Biochemist: How does a small helical binder grip a surface of strands and loops, where exposed backbone and hydrophobic side chains lie among positive charges? That is the problem posed by this target, an AtuA-like ferredoxin-fold domain-containing protein from Gammaproteobacteria.

The target sequence is: MNHPVPELSDEETNFSVPLVKLALARSGDKGDQCNIGVIARDKRYLPYIEAALTTDRLKTYFAHLLTPRSDIHRYQLPGMNSLNIVMTHSLGGGGMASLRIDPQGKAIAQQLLSMPVTVSKKLFEQVSGGSQ

The starting minibinder, 76 residues long, is: QDMREDTIEFLRLLIPMDLIEIFRNLFEYYKEDGYSDKRIKRGVKLVTDVFKAMYGKEMFERLLKEEVPELYKDVV

Predicted complex (target, then binder):
């Protein structure tokens, strides 16, 4: 079943946290493209992360990096509880050709981790809050 | 498009404990879903090869033994 948790109250469905609370993220480069690896902290977070990190939302969030030739590809990594996000033509040619602050894309993961993600409050408290 | 190459590039982003978490996810997910040994073997081999190439065999074996001892017995 690929659907999210079936029965939540309206207040619980409106709970939003930055992505960093639900996942780890790493980023790097290959030529002028950027790869962002996202590892969910719990497998049950993954559907919420996937619902939040749509291609359209990523294009808006990273519009400052992208050009009209840029594409975003998102790959699910079965069994790894992870996503790989590839943004082509995002680093201005790489290396010396890039005048961006982060020419190798190392800080892009940190920017992504600030993105708000809607998640079940009950689930979040169950996974993260049980040891508080 | 080669999904193996995309997966390798993803794995190359990771630090050692991230890779260990990927091993745990593969093993737990495989056990929960009842996938064949071939799928777990392929995923484990790929992550193993990347881990050893990036961080060396000694770190791989030590961390895997400490963190995922059930998989360590099957891999090492």
């Amino acid at each position: 079943m690929n659907h999210p948790v079936p029965e939540l109250s309206d207040e619980e469905t409106n709970f939003s946290v930055p992505l960093v609370k639900l996942a780890l993220a790493r980023s790097g480069d290959k030529g002028d493209q950027c790869n962002i690896g996202v590892i969910a902290r719990d497998k049950r977070y993954l559907p919420y992360i996937e619902a939040a990190l749509t291609t359209d939302r990523l294009k808006t969030y990273f519009a400052h990096l992208l050009t009209p030739r840029s594409d975003i590809h998102r790959y699910q990594l079965p069994g790894m509880n992870s996503l790989n996000i590839v943004m082509t033509h995002s680093l201005g040619g790489g290396g010396m050709a890039s005048l961006r602050i982060d020419p190798q894309g190392k800080a892009i993961a940190q920017q992504l981790l600030s993105m708000p993600v809607t998640v079940s409050k009950k689930l979040f408290e169950q996974v993260s809050g049980g040891s508080q | 498009q080669d999904m193996r190459e995309d997966t390798i590039e993803f794995l190359r982003l990771l630090i050692p404990m991230d890779l260990i978490e990927i091993f745990r996810n593969l093993f737990e997910y495989y056990k929960e879903d009842g996938y064949s040994d071939k799928r777990i073997k392929r995923g484990v081999k790929l992550v193993t090869d990347v881990f050893k190439a990036m961080y060396g065999k000694e770190m791989f074996e030590r961390l895997l033994k400490e963190e995922v001892p059930e998989l360590y017995k099957d891999v090492v």

Structural biologist: Every structure and outcome here is computed, with no measured affinity behind it. The binder starts with its first helix against the target's strands and its second along the target loop around G79 and M80. Each mutant is made from, and compared with, the best design so far, the incumbent.

Biochemist: What does L13V/I22N do to the binder?

Structural biologist: Predicted affinity falls sharply. In the start, L13 rests against target R26, S27, N35 and I36, and I22 against I39 and M80. The mutant has no reliable placement. Valine shortens one side chain and asparagine makes the other polar, so either could undermine the packing.

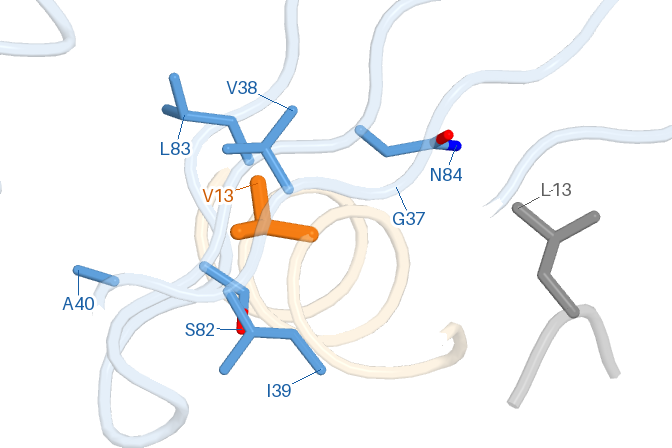
L13V, laid onto the earlier pose near target G37, I39 and N84, with the old side chain gray, the new one orange and target residues blue. In every panel, a dashed line is a polar contact in that particular model; a bond that most other predictions lack is treated as absent in the text.

Biochemist: And L14M/Y29F?

Structural biologist: It ranks far lower. Binder L14 normally meets target R26 and I39, while Y29 covers P78 and G79. Methionine adds flexibility and phenylalanine removes a hydroxyl, but without a trustworthy model of the complex, the cost of these mild changes is unexplained.

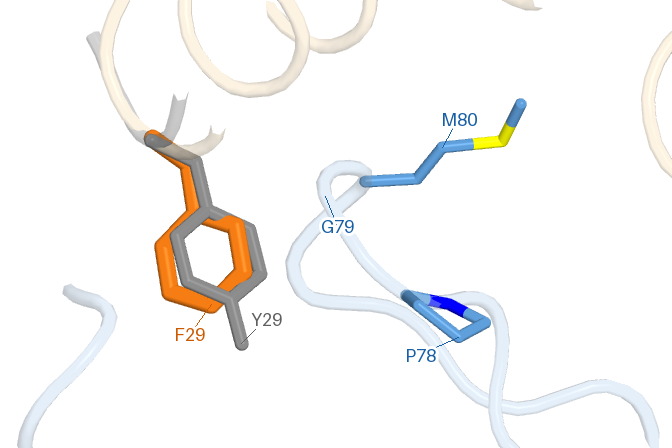
Y29F, laid onto the earlier pose beside target P78, G79 and M80.

Biochemist: What about changing two acids, with D18H/E32D?

Structural biologist: That is a large predicted loss. Binder D18 forms a salt bridge with target R26, and E32 with K43. Histidine gives up the negative charge, and aspartate keeps it on a shorter arm. Both pairings may suffer, though the mutant's position is uncertain.

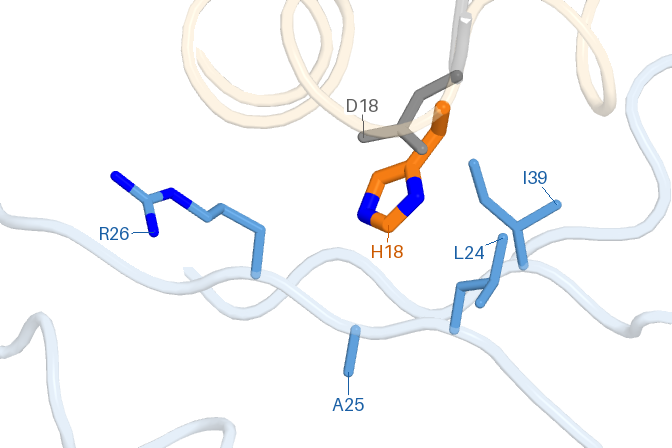
D18H near target L24, R26 and I39.

Biochemist: How does D2T/L14F fare?

Structural biologist: It ranks higher and becomes the incumbent. In the loop after the first helix, F14 keeps leucine's contacts with target R26 and I39 and extends to L24 and G37. Binder E9 gains a backbone hydrogen bond to target N35, while T7 leaves M80. Position 2 has no lasting contact either way, so the broader ring is the likelier cause, though it isn't isolated.

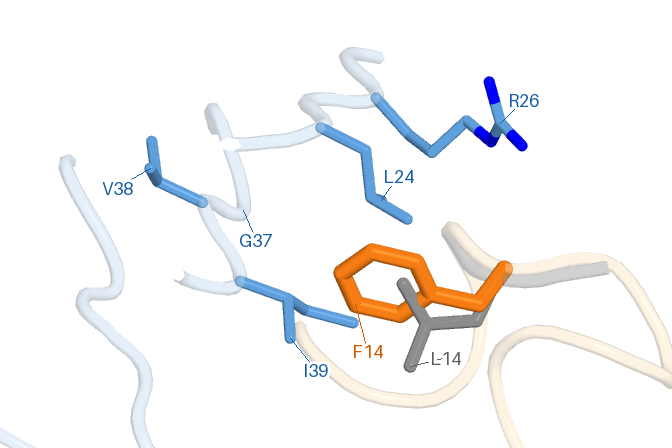
L14F among target L24, R26, G37 and I39.

Biochemist: From there, what follows from E9R/F10L in the first helix?

Structural biologist: Predicted affinity falls. E9 has a salt bridge with target K30, and arginine puts a like charge there instead. F10 lies against target G37, L77, S82, L83 and N84; leucine picks up I39 but loses S82 and L83. The binder shifts toward contacts with target P78 and M80, while L13 and F14 lose some packing. Repulsion and the missing ring may both contribute.

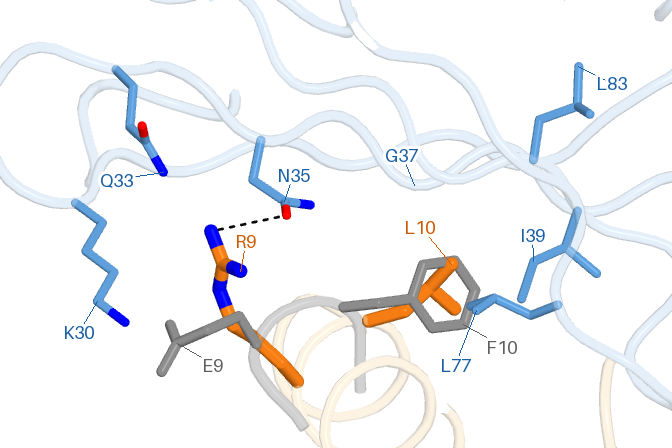
E9R/F10L with target K30, N35, G37 and L77.

Biochemist: And E9L/L11Y?

Structural biologist: Predicted affinity is much lower, and no convincing complex emerges. Leucine cannot pair with target K30 as glutamate does, and tyrosine adds bulk where L11 only grazes target M80. Their shares of the damage can't be separated.

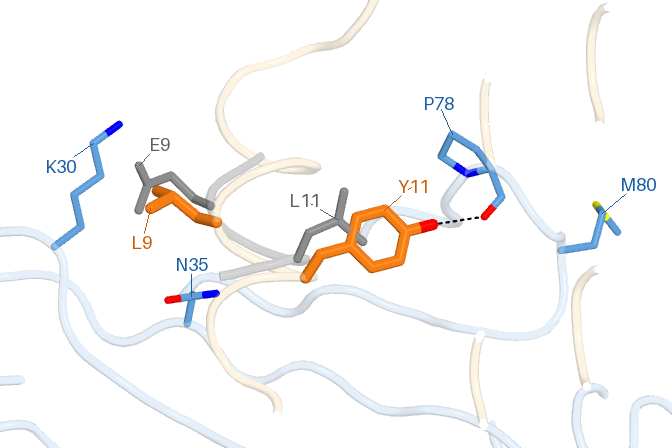
E9L/L11Y near target K30, N35, P78 and M80.

Biochemist: What does F10H/L13Y give?

Structural biologist: A large predicted loss, with no dependable pose. Both original side chains lie against the target's strands. Histidine is more polar than F10 beside target L77, and tyrosine may be too bulky for L13's place by S27 and N35.

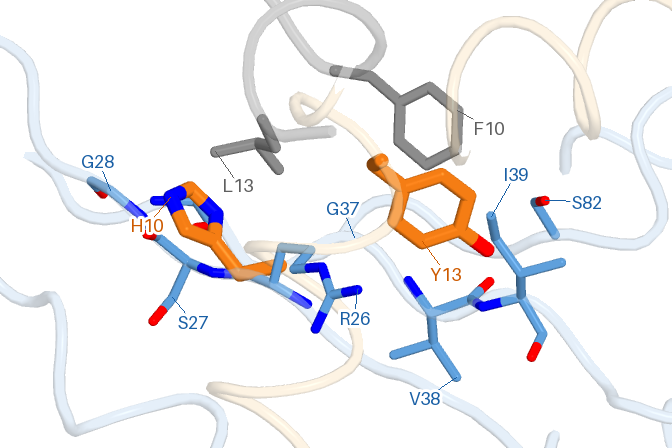
F10H/L13Y, laid onto the earlier pose by target R26, S27, N35 and G37.

Biochemist: Suppose two glutamates become aromatic, in E9F/E32F?

Structural biologist: The mutant ranks lower. F9 lies against target K30 and N35 but cannot form the salt bridge. F32 gives up the pairing with target K43 and finds no steady partner, and binder L13 slips off I36. The new packing apparently fails to repay those losses.

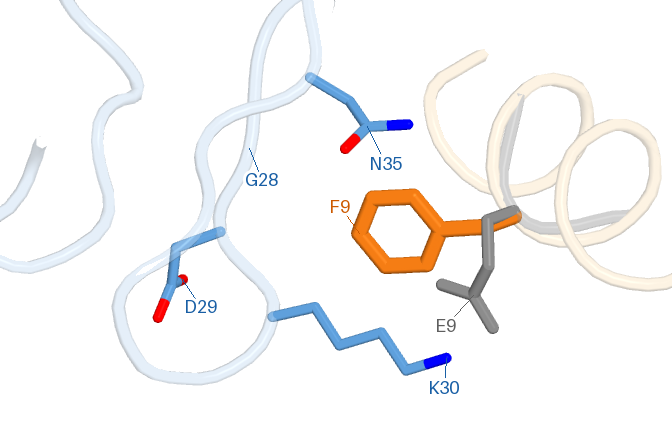
E9F beside target K30 and N35.

Biochemist: How about D6I/E9M?

Structural biologist: Predicted affinity rises, and both mutations are carried forward. D6 only brushes target Y75 and N84, whereas I6 packs against Y75 and makes a backbone hydrogen bond to N84. M9 surrenders the K30 salt bridge, keeps the backbone bond to target N35, and settles against N35 and V86. This stretch of strand seems to suit nonpolar side chains of the proper shape, though neither mutation is tested alone.

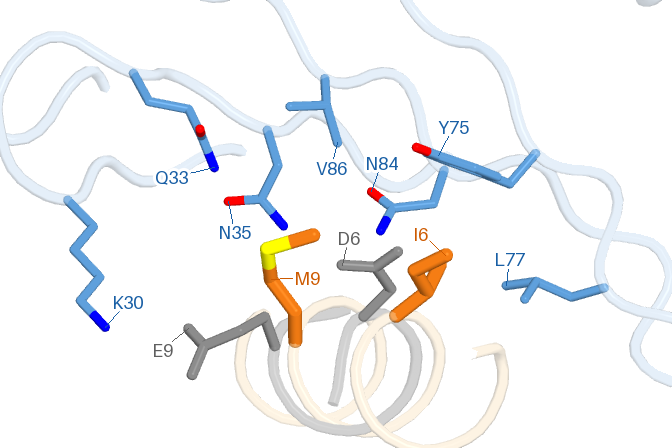
D6I/E9M with target N35, Y75, N84 and V86.

Biochemist: What happens with L13A/I22T?

Structural biologist: It ranks far lower. Alanine retains target R26 but no longer reaches S27, N35 or I36. Threonine loses target M80 and scarcely meets I39. Binder F10 picks up I39, but the smaller side chains probably leave too much surface uncovered.

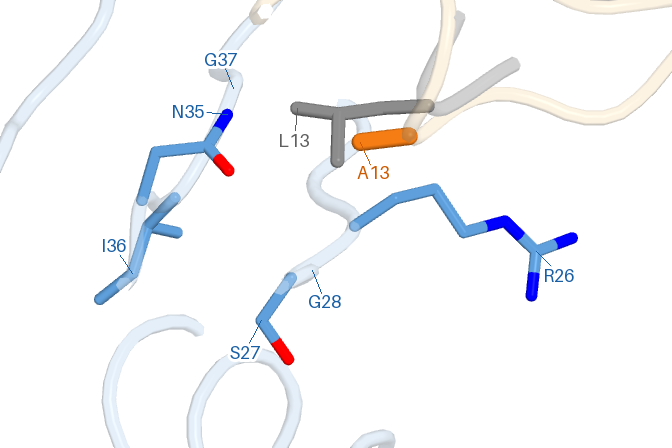
L13A opposite target R26, S27, N35 and I36.

Biochemist: And I15W/N25L?

Structural biologist: Predicted affinity falls steeply. I15 skims target R26, and tryptophan finds no stable contact. In the second helix, N25 hydrogen-bonds to target N81 and the backbone of M80; leucine's side chain can do neither and lies against R41 instead. Binder I22 also loses M80, F14 loses L24, and I6 loses its bond to N84, despite some new packing along the first helix. The amide may help anchor the target loop.

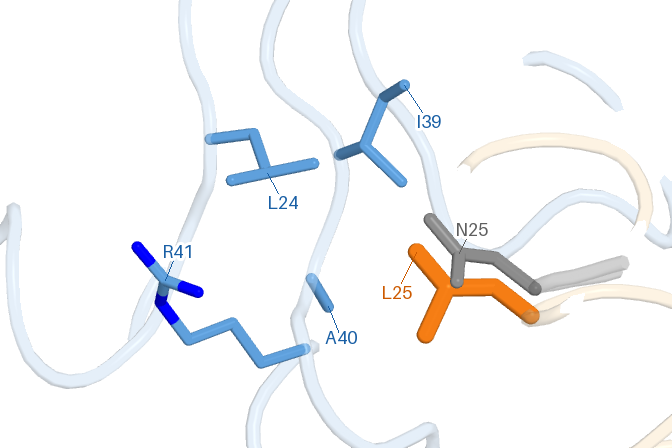
N25L near target I39 and R41, with the old binder laid onto the new pose.

Biochemist: What does Q1M do on its own?

Structural biologist: Predicted affinity is essentially unchanged, so the incumbent stays. Neither glutamine nor methionine at the binder's tip holds a contact with the target.

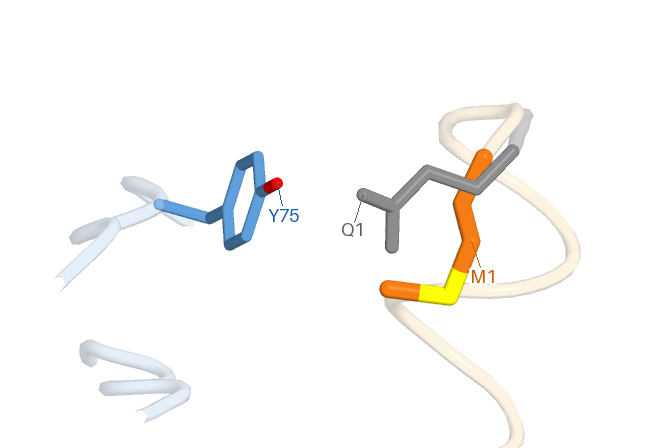
Q1M with target Y75.

Biochemist: And L26Y?

Structural biologist: That is a predicted loss. L26 nestles against target G79 and M80, and its backbone hydrogen-bonds to that of G79. Tyrosine keeps only M80. Binder N25 also loses its bond to the M80 backbone, and I6 trades its bond to N84 for packing. The larger ring plausibly holds the two backbones apart.

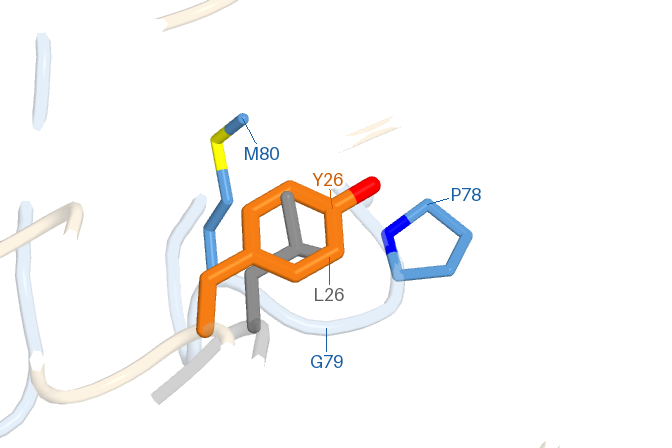
L26Y beside target P78, G79 and M80.

Biochemist: Where does L13A/D18S rank?

Structural biologist: Far lower, with no well-defined binding mode. Alanine trims away most of the side chain that covers target R26, S27, N35 and I36, and serine removes the charge that pairs with R26. The mutant probably weakens both packing and attraction around that arginine.

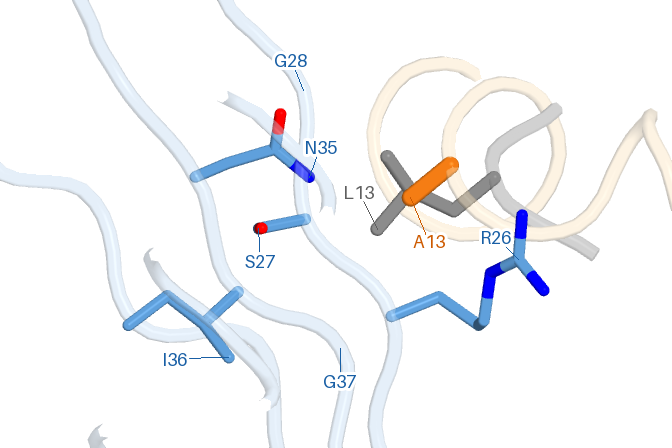
L13A near target R26, S27, N35 and I36.

Biochemist: What about D74I, in the binder's fifth helix?

Structural biologist: It brings a predicted gain and becomes the incumbent. Neither residue at 74 has a steady target contact, although a salt bridge appears elsewhere, between binder E28 and target K43. The effect may be indirect; the contacts don't show how it arises.

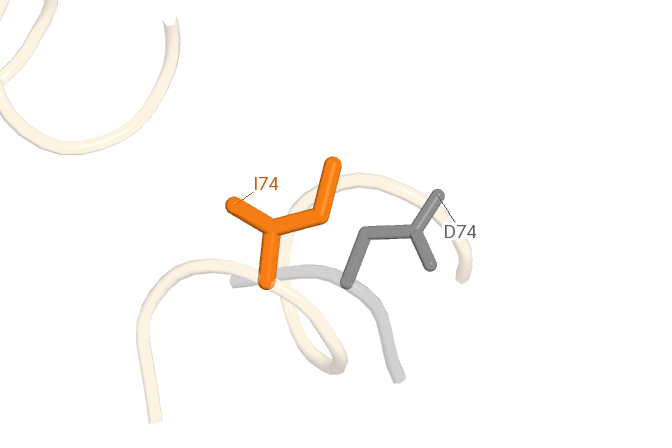
D74I, with no target residue close enough to be drawn.

Biochemist: How does F14L/D18E compare?

Structural biologist: It ranks about level and isn't kept. Leucine retains target R26 and I39 but loses L24 and G37. Glutamate preserves the R26 salt bridge and also packs against that arginine, while the first helix gains some contacts and sheds others. The longer acid might offset the missing ring.

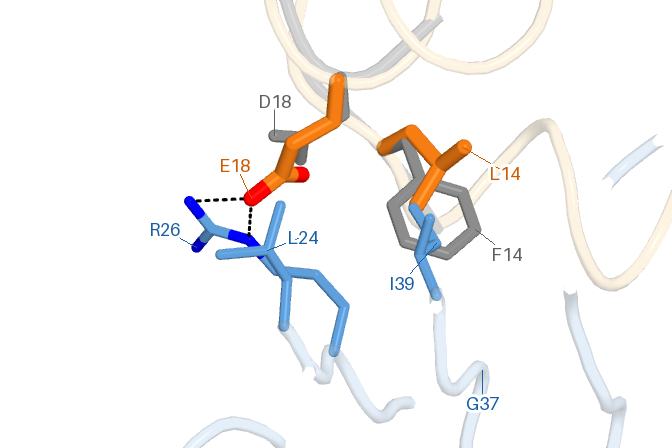
F14L/D18E with target L24, R26, G37 and I39.

Biochemist: And larger side chains, with L13W/I22F?

Structural biologist: Predicted affinity is far lower, and the binder can't be placed with confidence. The rings may crowd the spaces that L13 fills by target S27 and N35, and I22 by I39 and M80. Since smaller pairs also lose, fit seems to matter more than sheer hydrophobic area.

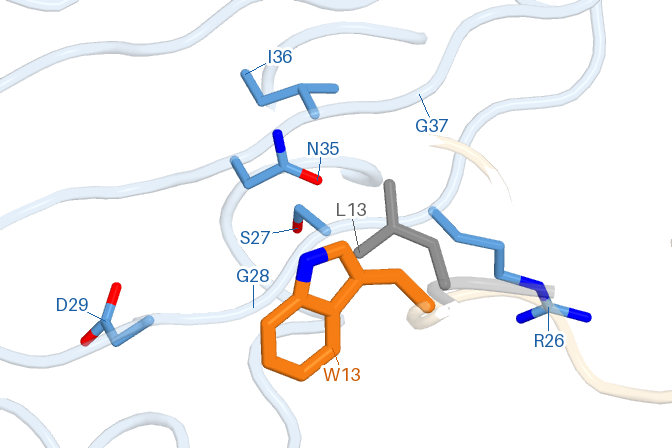
L13W near target R26, S27, N35 and I36.

Biochemist: What comes of F14L/D18L?

Structural biologist: A large predicted loss, without a credible pose. The ring that reaches target L24 and G37 is gone, as is the acid facing R26. This mutant differs from F14L/D18E only at 18, so that position accounts for the gap between them, most likely through the salt bridge.

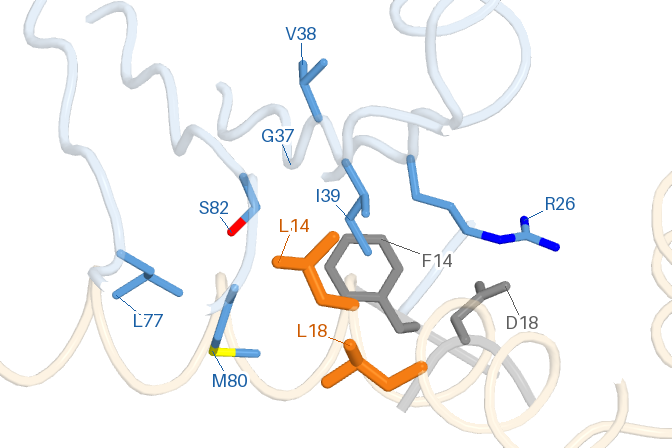
F14L/D18L with target R26, G37, I39 and M80.

Biochemist: And F14V/L26N?

Structural biologist: It ranks far lower, and its docking is unresolved. Valine has much less reach than F14 across target L24, R26 and I39, while asparagine puts a polar group where L26 meets G79 and M80. Either could cost hydrophobic packing.

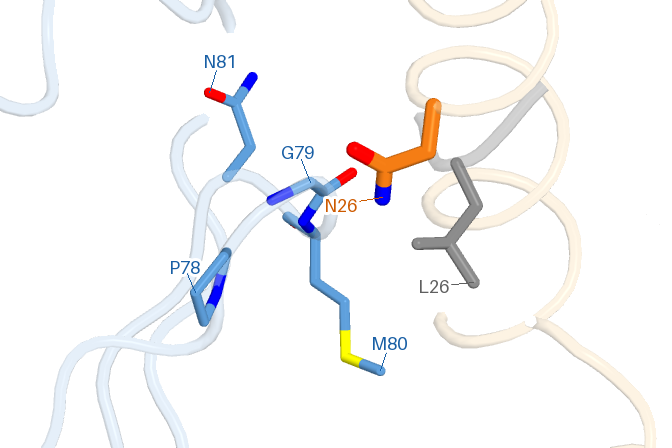
L26N, laid onto the earlier pose by target G79, M80 and N81.

Biochemist: Which design ranks highest overall?

Structural biologist: The one carrying D2T/D6I/E9M/L14F/D74I. Its predicted affinity is far higher than the start's, and its interface is modelled with confidence.

Its sequence is: QTMREITIMFLRLFIPMDLIEIFRNLFEYYKEDGYSDKRIKRGVKLVTDVFKAMYGKEMFERLLKEEVPELYKIVV

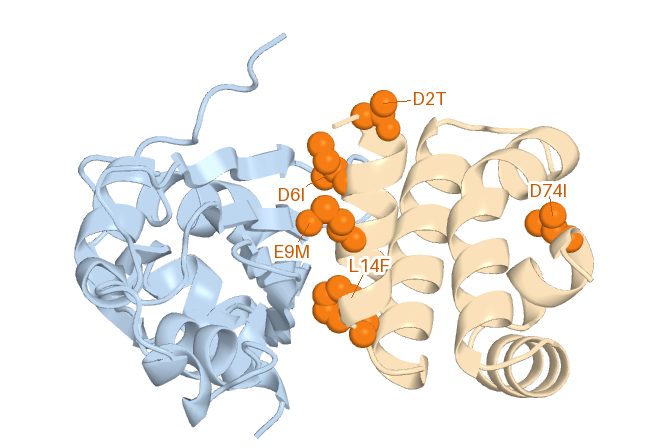
The whole final complex, with the target pale blue, the binder pale orange and side chains that differ from the start as orange spheres.

Biochemist: So what does this target want from a binder?

Structural biologist: The predictions favor a closely fitted hydrophobic face over the target's strands: binder I6 on Y75, M9 on N35 and V86, F10 by G37 and L77, and L13 by S27 and I36. Phenylalanine is favored at 14, though leucine ranks similarly alongside E18. Against the target's G79 and M80 loop, they favor medium aliphatic side chains at 22 and 26, a hydrogen-bonding amide at 25, and Y29 left in place. They also favor an acid at 18, either aspartate or glutamate, for target R26, with E28 and E32 facing K43.

They disfavor removing the charge at 18, putting tyrosine at 26, and shrinking or enlarging 13 and 22 together. Replacing F10 or setting a positive charge beside target K30 also looks unfavorable. Most of this evidence comes from paired mutations, so it supports the overall pattern more firmly than any single residue.